# Reading a minibinder's interface with a phage protein

A leucine in a short loop between two strands is the landmark of this site. It belongs to the target, a phage protein, and facing it is a helical minibinder of 87 residues. All structures and binding effects here are computed, and only experiments could confirm them.

Target sequence: MSQLTSLTDFLIASMPKRAMQGFDSQMDEITFIPAQRDIGLGQYRIAVIRYNAVLTWERYPYREHDPKILMTLLMAWLSEDASGLLEETGLESELPEFDIDIIDQDTAIVVVTLPLADALDLIPDKDGPIPFDGQRWRLAAPDIWQADEVTVIPRTEGQA

Starting binder: SYEEQERIREELKQLYITINANYKELKQHRLLSSDLRTRSENAIALLNYVLEVYDGDMEEIKEKYLPELYEPMNEQDEVLKEWREAQ

Predicted starting complex, target first:
């Protein structure tokens, strides 16, 4: 699971659904940091990526959900989760930048920018797509390891 | 043998369940250090791969990884024990 996905999942879970309408996220300016090390369980870190996470709310309901709550949620998440990789690589950990542009009496455009990092970690896999160090690997699959329950995919009934 | 492969798979499944449950409880009580979080997530990732994708010899998995898989679980248990005793 990428740090951006972890952050966005936390915000979706912690904020009202109406506040998350018009929310979008992206990774900007991804750079690579050589940070190779053995991380145990046969897994190997081949690099760290650093990027600017950009979070955008086009219609933030600032009178219904105080932007200071959002600021607090971001700092709570950073306090528990984000600081280890940037610190390990010797990079400066930068605090989030908030830009709040009030559009009318009920809504604002909110843009948050912060640096995040993710590890590129390898799991041994004979059939994996990554050849390295005389063997084959796959990425530690940050998004597929969360399959705690079988998801039933309903058939689509709507036809245009 | 088929029975031995199944027994190893069941042990790995129990580890996956335990490590995941401990991880969720530690997170709920804000007891996850950055290091323990990382090592727990690495164990969950390996177990998920082995249980869902790997189609090779489970004895290889047992010999290579099983002792190391217990390390994060044992630390999870120790942290939870200390927290419960402090309540």
């Amino acid at each position: 699971m990428s740090q951006l996905t972890s952050l966005t999942d936390f915000l979706i879970a912690s904020m009202p659904k109406r506040a998350m309408q018009g929310f979008d996220s992206q990774m900007d300016e991804i750079t690579f940091i050589p940070a190779q090390r053995d991380i145990g369980l046969g897994q190997y870190r081949i690099a760290v990526i650093r990027y600017n996470a950009v979070l955008t709310w086009e219609r933030y309901p600032y009178r219904e959900h105080d932007p200071k709550i959002l600021m607090t949620l971001l700092m709570a998440w950073l306090s528990e989760d984000a600081s280890g990789l940037l610190e390990e690589t010797g990079l400066e950990s930068e605090l989030p930048e908030f830009d709040i542009d009030i559009i009318d009496q009920d809504t604002a455009i909110v843009v948050v920018t912060l640096p995040l990092a993710d590890a590129l970690d390898l799991i041994p896999d004979k059939d994996g797509p990554i050849p390295f160090d005389g063997q084959r690997w796959r990425l530690a699959a940050p998004d597929i390891w969360q399959a705690d329950e079988v998801t039933v995919i309903p058939r689509t009934e709507g036809q245009a | 043998s088929y029975e031995e492969q199944e027994r190893i798979r069941e042990e790995l499944k129990q580890l996956y369940i335990t490590i995941n449950a401990n991880y969720k409880e530690l997170k709920q009580h804000r007891l996850l250090s950055s290091d323990l979080r990382t090592r727990s997530e690495n164990a969950i990732a390996l177990l998920n791969y082995v249980l869902e994708v790997y189609d090779g010899d489970m004895e290889e998995i047992k010999e290579k990884y099983l002792p190391e898989l217990y390390e994060p679980m044992n630390e999870q248990d120790e942290v939870l024990k200390e927290w419960r005793e402090a309540q």

That leucine is target L41. Binder L46 in helix 2 gathers around it with Y65, E68 and L69 from helix 3. Elsewhere on helix 2, binder N42 makes a backbone hydrogen bond to target Q43, and binder Y49 lies against target I123, D125 and R138. Binder R30, in a loop, forms a salt bridge with target E80.

Each variant is built from and compared with the reference, the best design so far, which at first is the starting binder.

## 1. R37K and E41I

With R37K and E41I, the binder is predicted to grip the target less well. Neither original residue, both in helix 2, has a lasting target contact, and the variant cannot be placed reliably on the target. The contacts do not explain the loss, and the two substitutions cannot be judged separately.

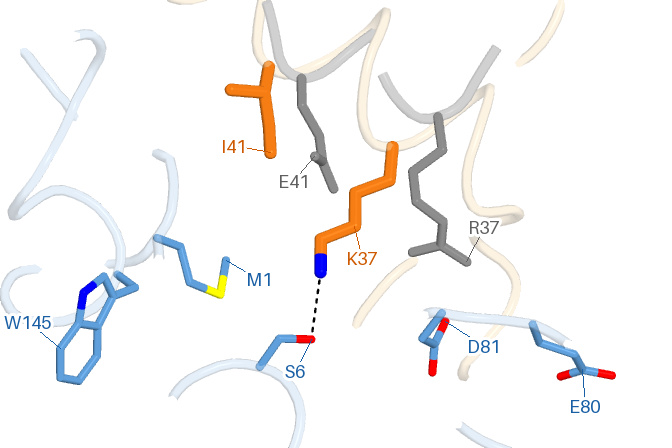
Binder R37K and E41I with target E80, D81 and W145, with old side chains in gray, new ones in orange and target residues in blue. Here and below, any dashes link polar atoms that lie close in one sampled model; the description keeps to bonds found in a majority of the models.

## 2. V53E and Y65V

The binder is changed by V53E and Y65V, and what follows is weaker predicted binding. Binder V53 in helix 2 has no regular partner, whereas Y65 in helix 3 rests against target L41 and G42. The variant's position is uncertain. Valine may be too short to replace the aromatic ring, although the new charge at position 53 could also matter.

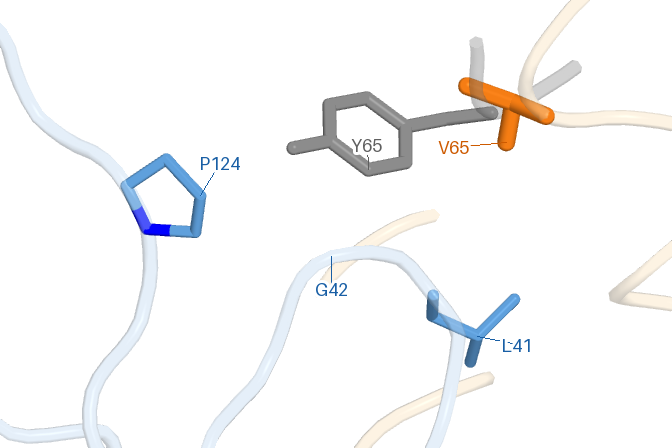
Binder Y65V with target L41, G42 and P124.

## 3. N48F

Swapped into the reference, N48F impairs modelled binding. This helix 2 asparagine makes no persistent contact with the target, and with phenylalanine no dependable complex emerges. A small polar group becomes a large hydrophobic one, but no lost contact accounts for the result.

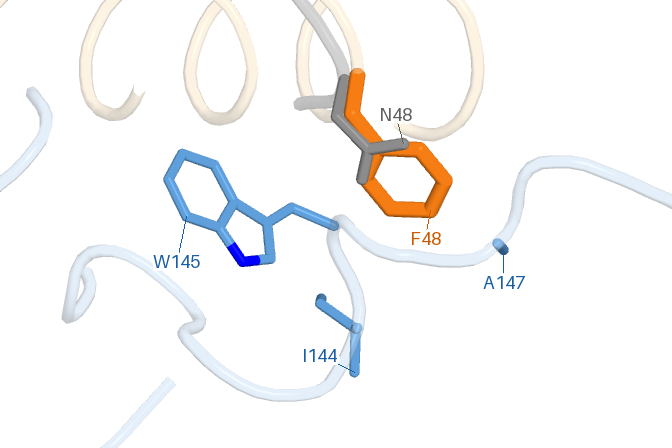
Binder N48F, overlaid on the reference pose, with target I144, W145 and A147.

## 4. Y65I

Assessed with Y65I, the binder is predicted to underperform the reference. Here the tyrosine covering target L41 and G42 changes alone, and the binding arrangement becomes uncertain. Isoleucine is hydrophobic, so that property alone seems insufficient. The ring's reach and flat face probably suit a loop where glycine leaves the backbone exposed.

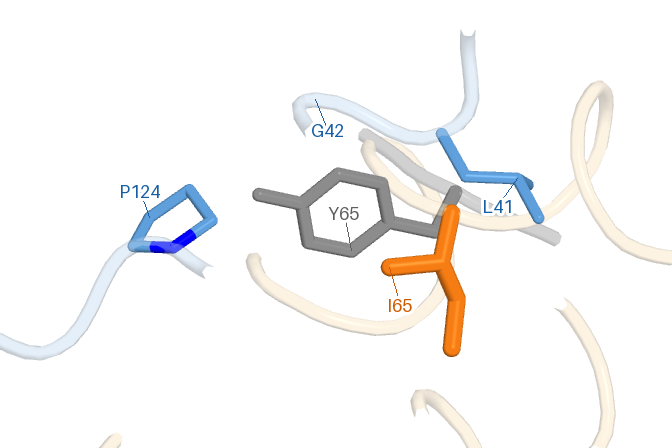
Binder Y65I, overlaid on the reference pose, with target L41, G42 and P124.

## 5. Y49L

Here the binder carries Y49L and falls behind the reference in computed binding. The helix 2 tyrosine lies across target I123, D125 and R138 and hydrogen-bonds to D125. Leucine has neither a ring nor a hydroxyl, so it plausibly gives up both packing and polar bonding, though there is no trustworthy pose to check.

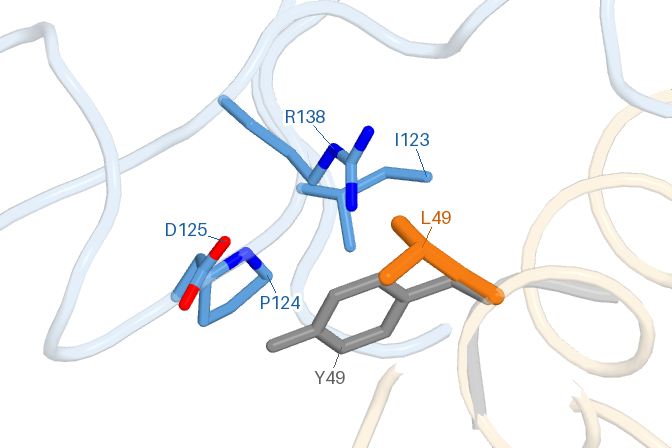
Binder Y49L, overlaid on the reference pose, with target I123, P124, D125 and R138.

## 6. E41Y and Y65T

With E41Y and Y65T, the expected grip on the target is weaker, and the variant has no well-defined placement. Binder E41 has no stable contact to lose, but threonine at 65 removes the ring from target L41 and G42. That fits the earlier substitutions of Y65, without excluding an effect of E41Y.

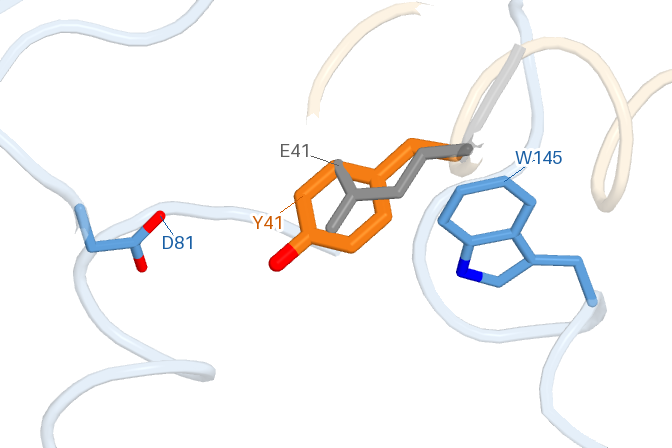
Binder E41Y, overlaid on the reference pose, with target D81 and W145.

## 7. Y16M and L69K

The binder receives Y16M and L69K, and the predicted consequence is impaired binding. Binder Y16 in helix 1 does not consistently meet the target, while L69 in helix 3 sits against target L41. The new complex is unresolved. Putting a charge beside that leucine is a likely cost, but Y16M might also disturb the binder's own fold.

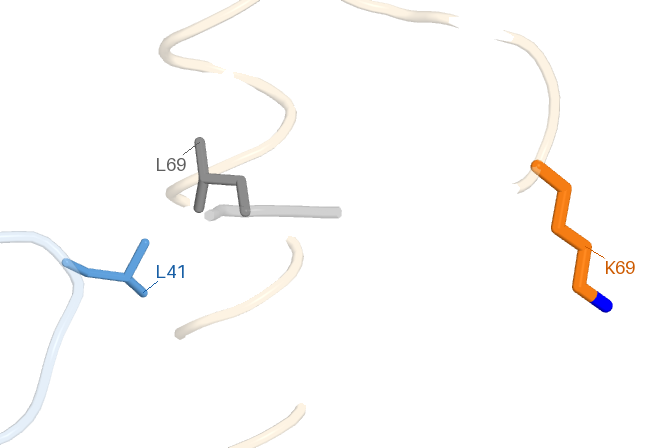
Binder L69K, overlaid on the reference pose, with target L41.

## 8. N42R and N48R

Introduced together, N42R and N48R weaken computed binding. Of these helix 2 residues only N42 engages the target, at Q43, and the variant yields no reliable pose. A long, charged arginine may fit poorly there, but since position 48 has already proved sensitive, either substitution could be responsible.

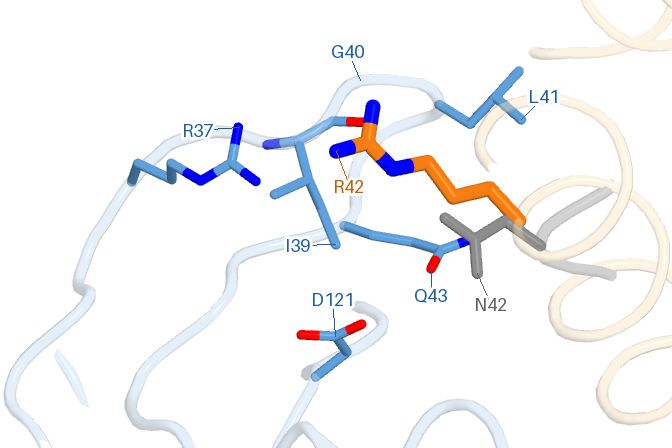
Binder N42R with target R37, I39, G40, L41, Q43 and D121.

## 9. V53L

Assessed with V53L, the binder is predicted to perform much like the reference. The pose shifts, and the longer helix 2 side chain grazes target R138 and R155, where valine has no lasting contact. Such glancing contact apparently adds little, and the starting binder remains the reference.

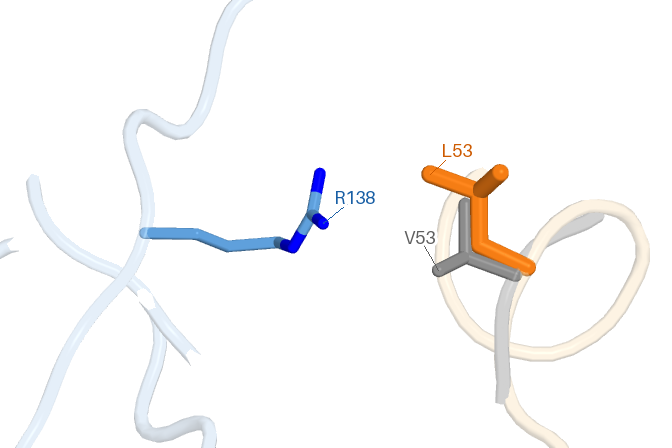
Binder V53L with target R138, the old binder overlaid on the new pose.

## 10. A45N

This variant carries A45N and outperforms the reference in predicted binding. The helix 2 alanine only brushes target I123, whereas asparagine settles against target A140 and A141 as the pose shifts. The larger side chain seems to bridge a gap to this loop, with no evident hydrogen bond involved. A45N is carried forward in the new reference.

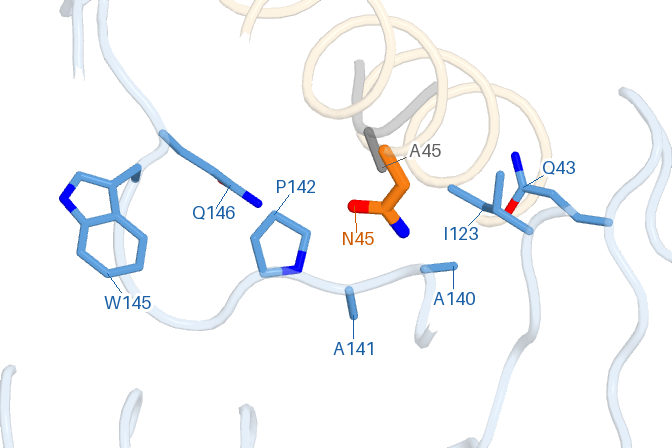
Binder A45N with target I123, A140, A141 and nearby residues.

## 11. N45M and Y54F

With N45M and Y54F, the binder's modelled grip is far worse, and its placement becomes uncertain. Methionine replaces the asparagine lying against target A140 and A141 and may be too long for that space. Binder Y54, in a loop, has no regular target contact, but losing its hydroxyl could matter within the binder. Neither substitution is kept.

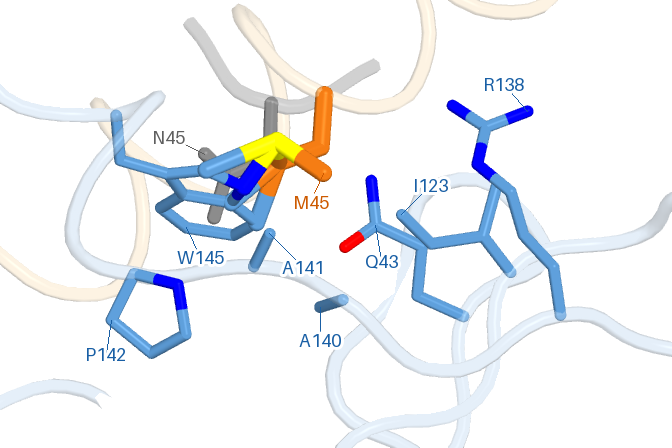
Binder N45M with target I123, R138, A140, A141 and nearby residues.

## 12. N42M

The binder is changed by N42M, and predicted binding declines. In the current reference, binder N42 rests on target I39 and hydrogen-bonds to its backbone. Methionine touches target I39, G40 and Q43 and keeps the backbone bond to Q43, but loses the bond to I39. The pose shifts, and a salt bridge from binder K27 to target D81 disappears too. The long side chain's packing apparently does not repay these losses.

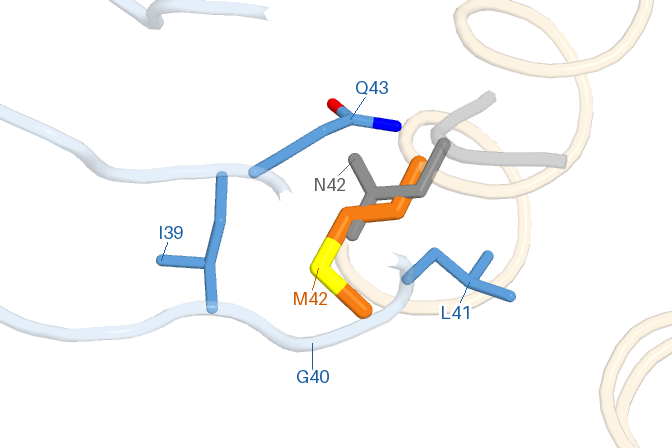
Binder N42M with target I39, G40, L41 and Q43.

## 13. E52A

Swapped into the reference, E52A leaves computed binding about the same. The helix 2 glutamate skims target I153 and R155, and alanine is just as lightly engaged with target W145, V150, T151 and I153. Binder Y49 regains its hydrogen bond to target D125, without a net benefit. Position 52 looks peripheral, and E52 stays.

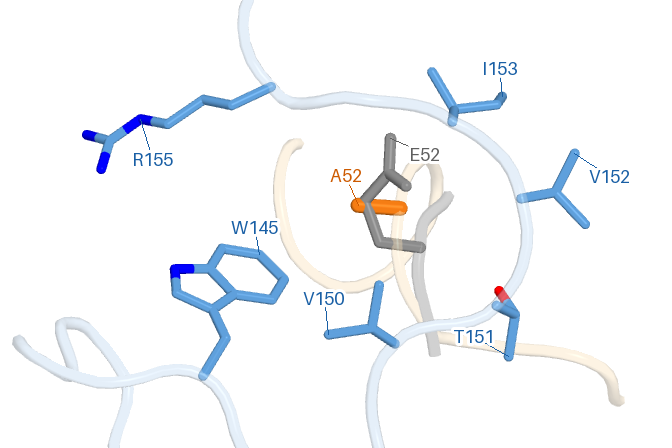
Binder E52A with target W145, V150, T151, V152, I153 and R155.

## 14. N42V

Assessed with N42V, the binder is predicted to outperform the reference by a wide margin. Valine gives up asparagine's hydrogen bond to target I39, but in a shifted pose it nestles against target I39, L41 and Q43 and retains the backbone bond to Q43.

Methionine is also hydrophobic and fares worse, so shape is the likely distinction. The compact, branched valine meets target L41, which methionine does not. N42V joins A45N in the reference.

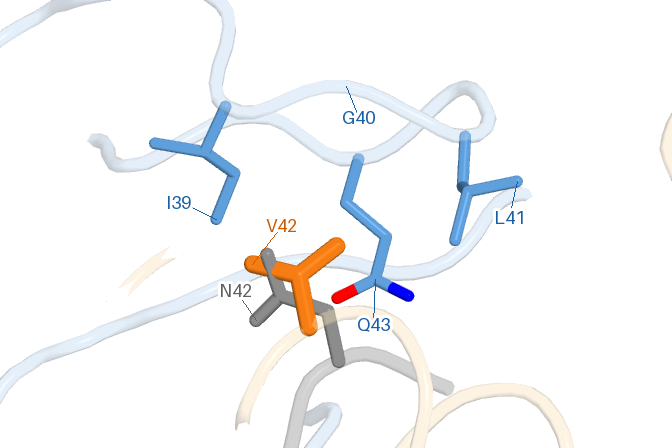
Binder N42V with target I39, G40, L41 and Q43.

## 15. K27R

Here the binder carries K27R and roughly matches the reference in expected binding. In the reference, this helix 1 lysine hydrogen-bonds to the backbone of target E80. With a shift in pose, arginine instead forms a salt bridge with target D81. Trading one polar contact for another seems an even exchange, and K27 stays.

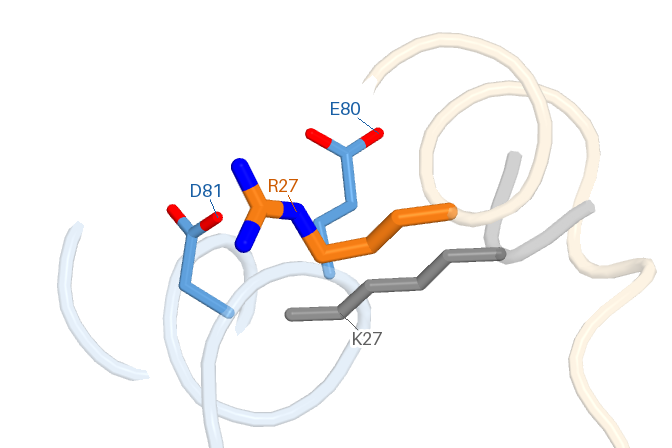
Binder K27R with target E80 and D81.

## 16. S34N and T38E

With S34N and T38E, both in helix 2, the binder is predicted to grip the target better. Binder T38 scarcely reaches target R37, whereas glutamate forms salt bridges with target R37 and R45, at the price of lying near the negative target E88. Binder N34 still leans on E88 but lacks serine's hydrogen bond to it.

Charge pairing is a plausible source of the gain, but the pose shifts and neither substitution is tested alone. Both are carried forward.

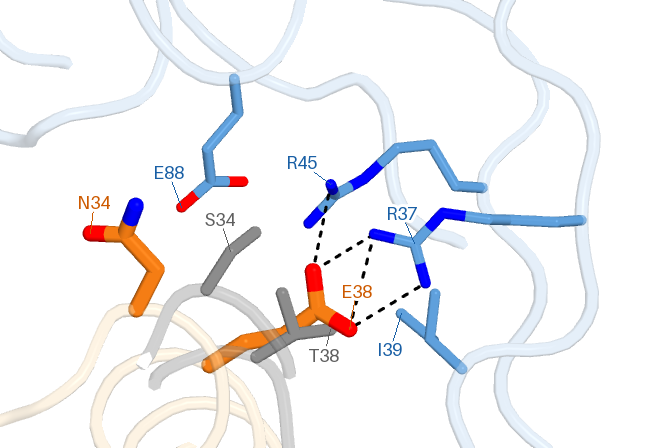
Binder T38E and S34N with target R37, I39, R45 and E88.

## The resulting design

The best design overall is variant 16, which combines S34N, T38E, N42V and A45N. Its interface is modelled with confidence, and its predicted binding is far better than the start's.

Final binder: SYEEQERIREELKQLYITINANYKELKQHRLLSNDLRERSEVAINLLNYVLEVYDGDMEEIKEKYLPELYEPMNEQDEVLKEWREAQ

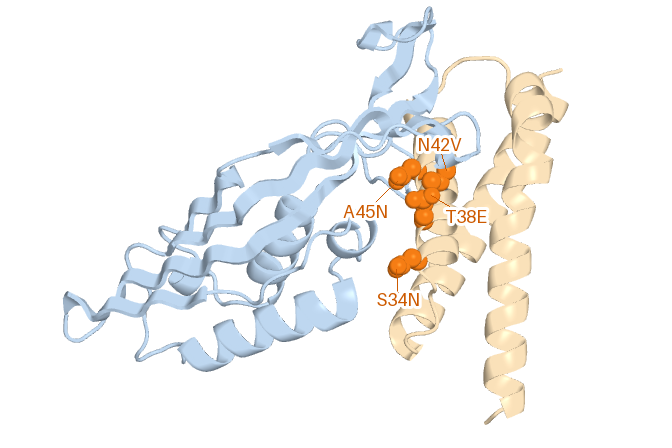
The whole final complex, with the target in pale blue, the binder in pale orange and the side chains changed by S34N, T38E, N42V and A45N as orange spheres.

## What this target wants from a binder

The predictions favor close, largely hydrophobic packing around target L41. The binder supplies a compact valine at 42, leucines at 46 and 69 and an aromatic ring at 65, while its E68 hydrogen-bonds to the backbone of that target leucine.

Along binder helix 2, they favor tyrosine at 49 against target I123, D125 and R138, and a modestly sized asparagine at 45 against target A140. Glutamate at binder 38, facing target R37 and R45, is favored in company with asparagine at 34. At binder 27, near target E80 and D81, lysine and arginine serve about equally.

The predictions argue against replacing binder Y49 or Y65 with smaller, nonaromatic residues, and against long side chains at 42. They also disfavor bulk at 48, despite its lack of a lasting contact. Methionine at 45 and lysine at 69 are suspect, though each is tested only alongside another substitution. Adding glancing contacts at binder 52 or 53 brings no clear predicted benefit.